# Redesigning a minibinder against phosphatidate cytidylyltransferase

The target is a phosphatidate cytidylyltransferase from Rhodospirillales. Its binding site is mostly helical and rich in hydrophobic side chains, with a loop that offers backbone groups for hydrogen bonding.

Target sequence: MSSGELEALLQAEVQRPVAPSVAQSIAAIAEAARQRHGAVAATLFYGSCLGRETLEGRIADLYLLVDSYAGAHRSRLSALANRALPPNVYYLETRDAEGAIVRAKYAVCSLADFAAGAGGRWFHPYLWARFAQPCRLVYSRDREVGAQVTAVLARSVLHTVKEGAALMQSGFTAEDLWTAVFRETYRTELRAEGPDRVKDLYDANRQYFEAAAKAALAALSIPADAGEQGASGQPARYRRPAQGGPPRSKWRLRRAQGKLLSVLRLTKAAFTFAGGPDYLAWKIERHSGVAVALTPWQRRHPLLAAPLLFWQLYRRGAFR

Starting binder, the first lead: FKKKMEKIFKEYPKNLKKALKKGSESDMIAALQKFYLDMGLLLQANDDDDDELKDIFNDIFFFF

Backbone model:
Amino acid sequence: MSSGELEALLQAEVQRPVAPSVAQSIAAIAEAARQRHGAVAATLFYGSCLGRETLEGRIADLYLLVDSYAGAHRSRLSALANRALPPNVYYLETRDAEGAIVRAKYAVCSLADFAAGAGGRWFHPYLWARFAQPCRLVYSRDREVGAQVTAVLARSVLHTVKEGAALMQSGFTAEDLWTAVFRETYRTELRAEGPDRVKDLYDANRQYFEAAAKAALAALSIPADAGEQGASGQPARYRRPAQGGPPRSKWRLRRAQGKLLSVLRLTKAAFTFAGGPDYLAWKIERHSGVAVALTPWQRRHPLLAAPLLFWQLYRRGAFR
Amino acid sequence: FKKKMEKIFKEYPKNLKKALKKGSESDMIAALQKFYLDMGLLLQANDDDDDELKDIFNDIFFFF
């Protein structure tokens, strides 16, 4: 009953326009990324660039959802690496119709792995926490694929809200829930995100997160407190579910698993990350203000070179 | 914090140089893995406001 409301919300969100300059840039680079891979059924655009007026000076985040890894890659080794530890991640630059440089990092993941991982069947939150955040469907092969992807996104939201509700005390708001669960999921990766990053994510997408939590909590039969607080424009408050589990031991296991998976993904990226040298050079310039020409060795081994380059720049005071 | 961070940054080139001298690709990867794990855990355990270093770490170790 209320899951239909959540699916309708997600159908509207994946179709919601972005700024015209962003739309033009994304169309160009999503097409370029699709041309590098076979079997692409859908493309998702997500991340901090969703709300911006331009992609200038930024790297867009894309997911290419493919029918199969064998169909998506020319190399058997790339297909095997993608299947063994989805997703494979790549960096791409292209020029749009206006001649401006557009940059993206994109992930390749099968529809099946997306449905399982983002849909909440994976223990690790890697995909389901990611796709509980807003995104846009910028390409789908047909209406049925688009509907399938949207249904998985709705399951991502539902699952993430269920996990977040287990962390709550009664009287919680949507902000309390999303902040707590995203803080926990960020701890499952070797990402150094501070608490301000979670708050910034919520504040940039407040209306969406409040609507998504309302629809998901209704689908979970978690009651809002009746009364004027919701009617008076103040945030709605919800009761904690009576059967909350012991989430701390589960989250400790997730953190351990996530650290291991992060190291394995880094190891895979050392052999599979196409576009890595160009990405590294661009990011160093962004952080330091100094253009970098990579040596041939550094171009062959960008992840091995990166800590050395940043240490050299750090010692020289090139970073603020 | 800062002394621990500098120790991690200083140990990496030593481990990498040793691995290159041996010609051991697995040792090169192990050095990178150790750097990534040590620095990631240090930055996660520290609630300091050095958001620029955290941003740099996240950018270096691009993953999904």

Every structure and binding outcome here comes from prediction, and none has been measured. The binder has 64 residues, and all higher residue numbers below belong to the target.

## 1. F62N and F64Y

Do F62N and F64Y damage the interface? No, they are predicted to benefit binding, and this mutant becomes the current lead.

In the binder's tail, Phe62 rests against the target's Lys105, whereas Asn62 hydrogen-bonds to Arg191 and the backbone of Leu190. Tyr64 stays against Tyr126 and adds hydrogen bonds to Arg130 and the Arg265 backbone. These polar links plausibly anchor the tail, though neither change is tested alone.

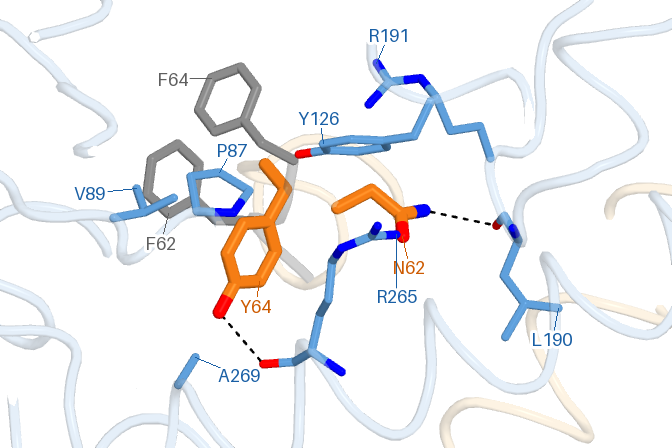
F62N and F64Y, with old side chains in gray, new ones in orange, and target residues including Tyr126, Leu190, Arg191 and Arg265 in blue. Dashes in these pictures mark polar contacts in a single prediction; some don't hold up in repeat predictions, and the text doesn't count them.

## 2. Q33G and F63I

Would Q33G and F63I make the binder better? Probably yes, by prediction, and both join the current lead.

In helix 2, Gly33 gives up glutamine's hydrogen bond to Thr267. In the tail, Ile63 keeps Phe273 and Tyr279 and gains Val89, but sheds several of phenylalanine's partners. Smaller side chains may let the binder settle more comfortably, but the contacts do not clearly explain the gain.

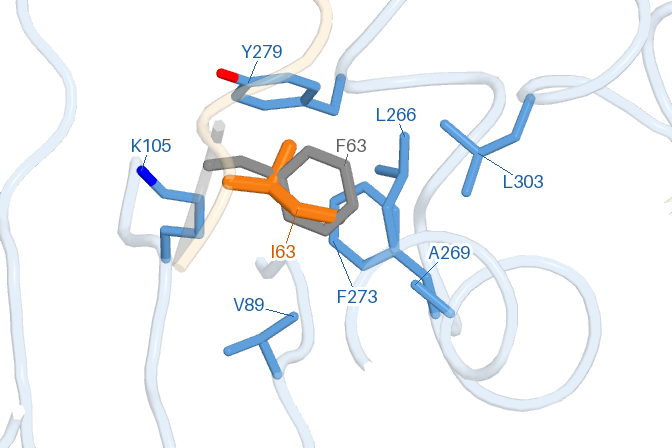
F63I among target residues including Val89, Lys105, Phe273 and Tyr279.

## 3. L53I and I56M

Should we expect L53I and I56M to leave binding intact, or alter it? Predicted binding stays about the same, so the current lead stands.

In helix 3, Ile53 trades Phe310 and Tyr314 for Phe319. Met56 keeps His287, Phe310 and Leu313 while reaching Ile284 and Phe319. One hydrophobic arrangement seems to replace a comparable one.

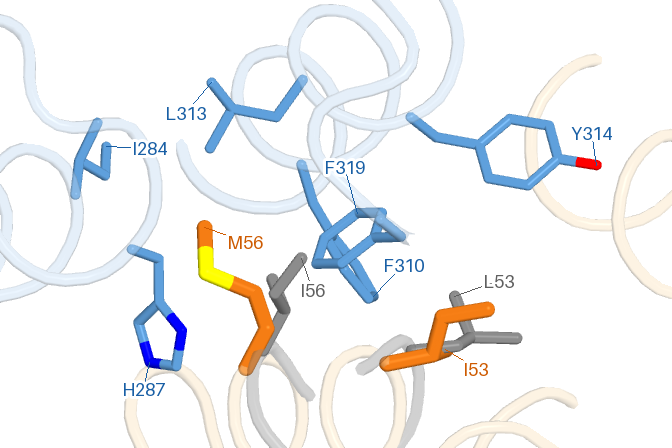
L53I and I56M near the target's Ile284, Phe310, Tyr314 and Phe319.

## 4. I29F and L53E

Are I29F and L53E together beneficial, detrimental or neutral? Roughly neutral in the prediction, and neither is kept.

Phe29 in helix 2 adds Ala270 and Leu304 to isoleucine's partners, Thr267 and Phe271. Glu53 keeps Tyr314 and swaps Phe310 for Phe319. The extra packing might offset the cost of a charge among aromatic rings, or both changes may matter little.

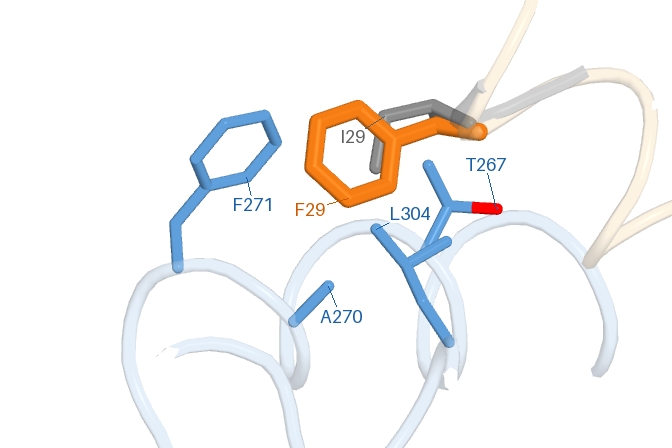
I29F beside the target's Thr267, Ala270, Phe271 and Leu304.

## 5. Y12R and D50R

What do Y12R and D50R do to binding? They severely impair predicted binding and are discarded.

Tyr12 in helix 1 lies against Pro307 and Leu308 and hydrogen-bonds to the Leu304 backbone. Arg12 finds no lasting partner. Binder loop position 50 goes from no stable contact to merely grazing Arg320. Replacing a ring with a charge at a hydrophobic patch is therefore the likelier cause.

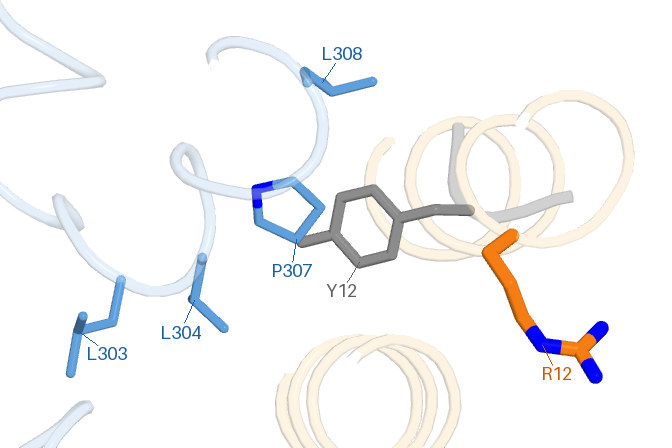
Y12R beside the target's Leu303, Leu304, Pro307 and Leu308.

## 6. F61W and I63M

Do F61W and I63M harm the interface? Yes, binding is predicted to suffer, and the current lead stays.

Trp61 in helix 3 retains Ala306 and Pro307 but loses Phe310, as do the binder's Phe9 and Leu53. Met63 keeps Phe273 and Tyr279 but loses Val89. The bulkier ring may disturb packing around Phe310, although either change could be responsible.

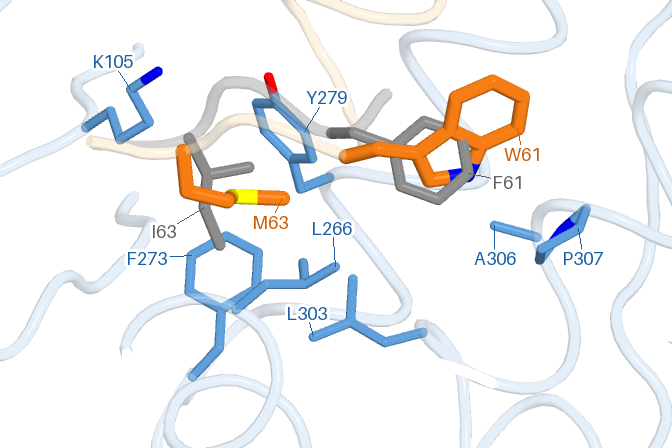
F61W and I63M near the target's Phe273, Tyr279, Ala306 and Pro307.

## 7. Q44L and D55H

Would Q44L and D55H improve the binder? Probably not: the mutant looks far worse in the prediction and is dropped.

Gln44 in helix 2 hydrogen-bonds to Lys259 and the backbones of Glu189 and Arg191. Leucine's side chain cannot do this, and simply leans on Lys259 and Val263. Binder position 55 only brushes the target, at His287 before and Ala192 after, so the lost amide network probably matters more.

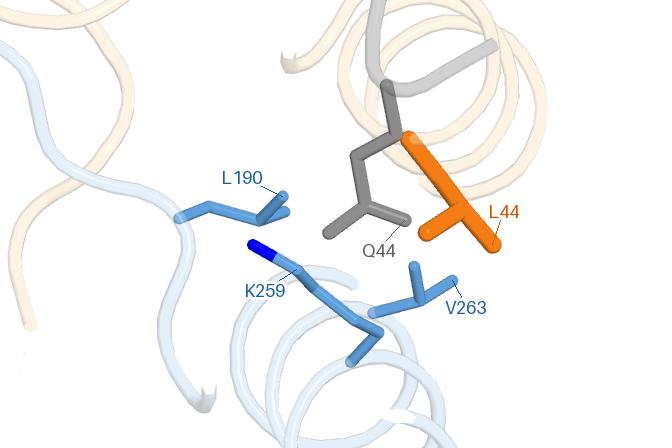
Q44L near the target's Leu190, Lys259 and Val263, with the old binder laid onto the new pose.

## 8. I56L and I63D

Should I56L and I63D preserve binding, or shift it? They are expected to roughly preserve it, and the current lead is unchanged.

Leu56 keeps His287 and Phe310 and exchanges Leu313 for Phe319. Asp63 abandons hydrophobic packing for a salt bridge with Arg191 and a backbone hydrogen bond to Lys105, but sits near the like-charged Glu189. These gains and costs may cancel.

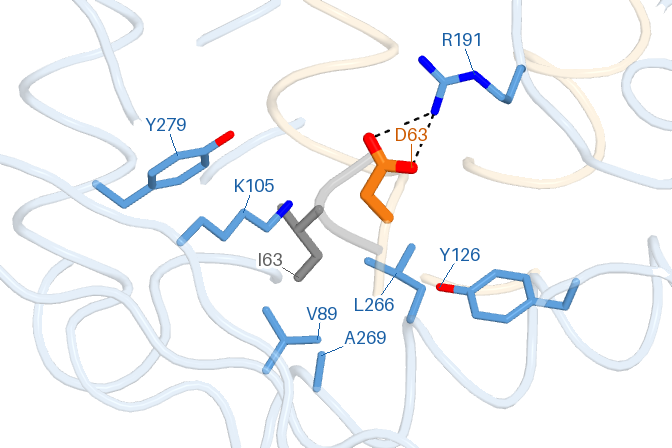
I63D among target residues including Val89, Lys105, Arg191 and Tyr279.

## 9. F9Q and L43Q

Which word fits F9Q with L43Q: beneficial, detrimental or neutral? Detrimental, as modelled, so neither carries forward.

Phe9 in helix 1 touches both Phe310 and Trp311, while Gln9 reaches only Trp311. In helix 2, Leu43 sits against Ala192, which Gln43 hardly meets. Both changes replace hydrophobic contact with a polar amide, which plausibly explains the decline.

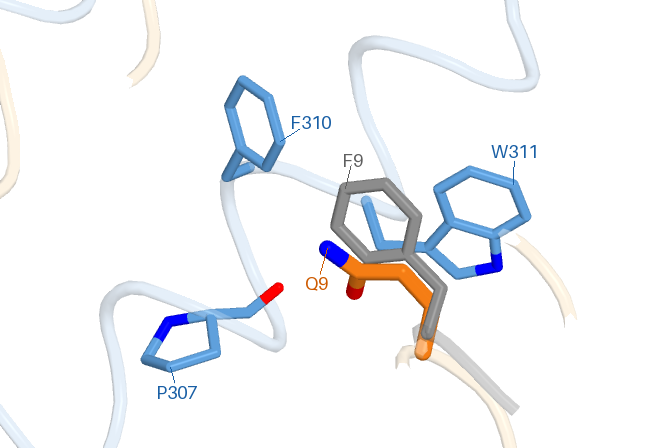
F9Q beside the target's Pro307, Phe310 and Trp311.

## 10. N58M and Y64W

How do N58M and Y64W affect binding? They weaken it in the prediction and are set aside.

Met58 in helix 3 touches Arg191 and Ala192 but lacks asparagine's hydrogen bond to the Ala192 backbone. Trp64 keeps much of tyrosine's packing yet loses the hydrogen bonds to Tyr126, Arg130 and Arg265. The binder's Tyr36 also loses packing. Added bulk seems a poor substitute for these polar links.

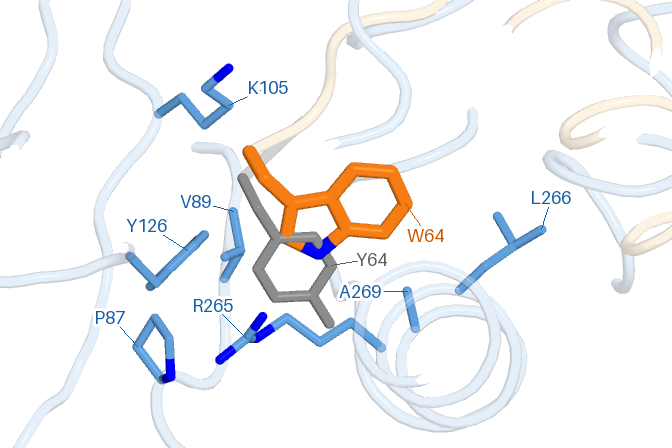
Y64W among target residues including Val89, Tyr126, Arg265 and Ala269.

## 11. K54H and N58R

Do K54H and N58R damage the interface? No, binding is predicted to hold, though the current lead is not replaced.

His54 in helix 3 rests on Ala192 as lysine does. Arg58 preserves the hydrogen bond to the Ala192 backbone and adds contact with Glu193. Alongside Met58, this suggests that the bond matters more than the residue supplying it.

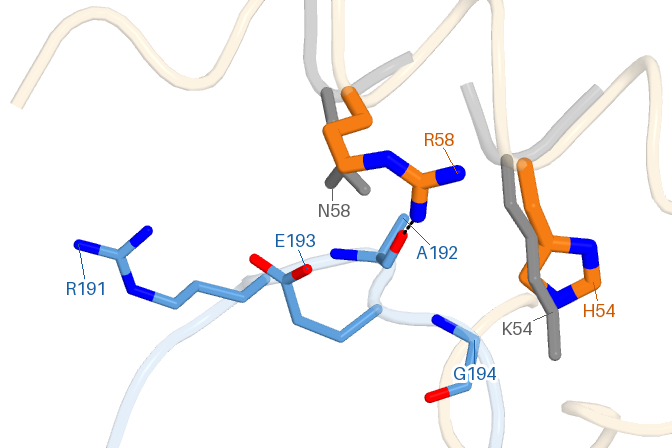
K54H and N58R beside the target's Arg191, Ala192, Glu193 and Gly194.

## 12. I56F and F57Y

Would I56F and F57Y make a better binder? Probably yes: predicted binding improves, and this mutant becomes the current lead.

In helix 3, Phe56 adds Ile284 and Phe319 to isoleucine's partners. Tyr57 keeps Ala192 and Phe310 and gains a hydrogen bond to the Leu190 backbone, presumably through its hydroxyl. Met56 reaches the same residues as Phe56 in a neutral mutant, so ring shape or the new bond may make the difference. The two changes are not tested separately.

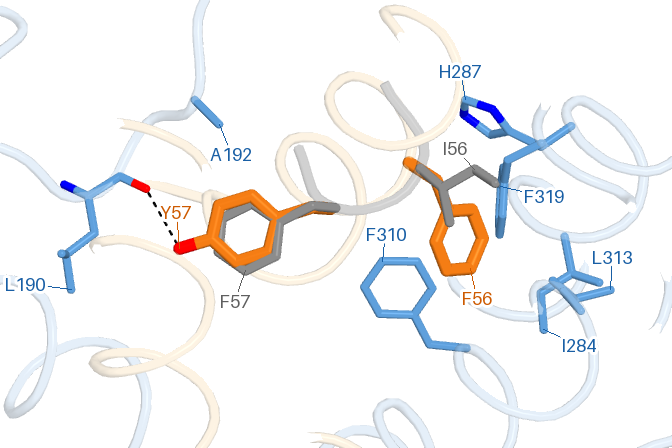
I56F and F57Y near the target's Leu190, Ile284, Phe310 and Phe319.

## 13. K2E and P13A

Should we expect K2E and P13A to alter binding? No, computed binding is about the same, and the current lead remains.

In helix 1, position 2 only skims Tyr314 with either charge. Ala13 loosens proline's contact with Leu308. Both positions appear peripheral.

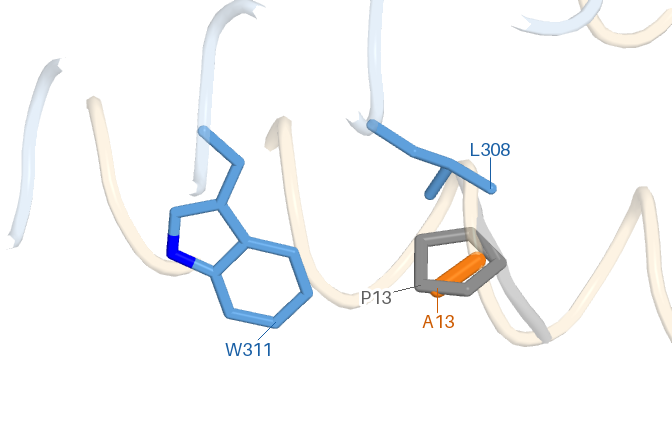
P13A beside the target's Leu308 and Trp311.

## 14. M5F and Y36H

Is M5F with Y36H beneficial, detrimental or neutral? About neutral by prediction, and neither change is adopted.

Phe5 in helix 1 meets Tyr314 just as methionine does. His36 in helix 2 loses Ser262 but keeps Leu190, Val263 and Leu266, so a smaller ring seems to suffice.

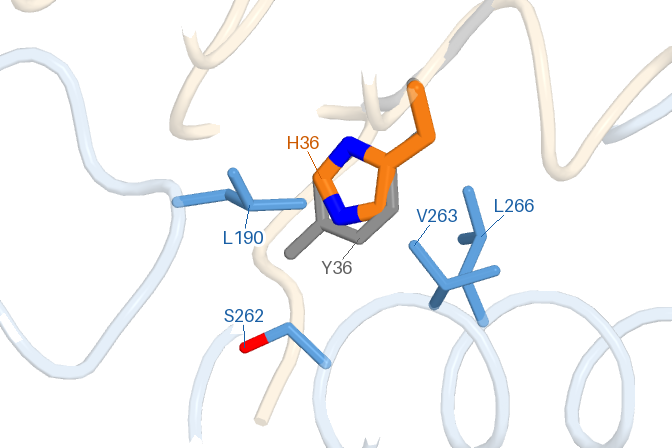
Y36H beside the target's Leu190, Ser262, Val263 and Leu266.

## The resulting design

The best design is mutant 12, which carries Q33G, I56F, F57Y, F62N, F63I and F64Y. It is predicted to bind far better than the start, with a confidently modelled interface.

Final sequence: FKKKMEKIFKEYPKNLKKALKKGSESDMIAALGKFYLDMGLLLQANDDDDDELKDFYNDIFNIY

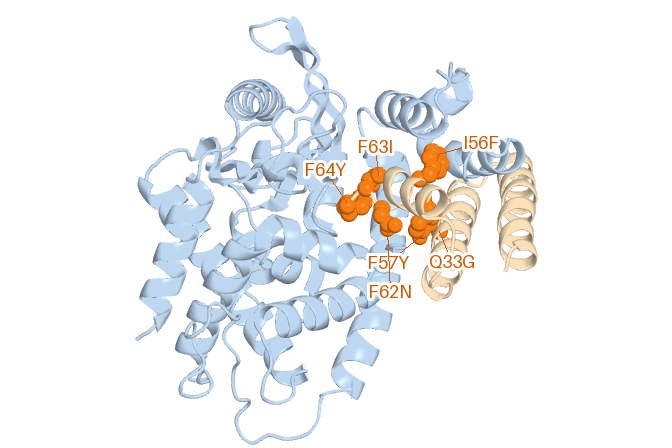
The whole final complex, with the target in pale blue, the binder in pale orange and side chains that differ from the start as orange spheres.

## What this target wants

Because the changes come in pairs, preferences at single positions are inferences. Against the target's hydrophobic stretch from Leu304 to Phe319, the predictions favor aromatic binder residues: Phe9, Tyr12, Phe56 and Phe61. Along the target's loop from Glu189 to Ala192, they favor side chains that hydrogen-bond to backbone: Gln44, Tyr57, Asn62 and either Asn58 or Arg58, with Leu43 packing alongside. In the tail, they favor Tyr64, which combines packing with hydrogen bonds.

Binder positions 2, 5, 13, 29, 36, 53 and 54 tolerate the changes tried, position 33 accepts glycine, and position 63 accepts isoleucine or aspartate. The predictions disfavor mutants that put polar or charged residues in place of Phe9, Tyr12 or Leu43, tryptophan at 61 or 64, or hydrophobic side chains in place of the hydrogen-bonding ones at 44 and 58.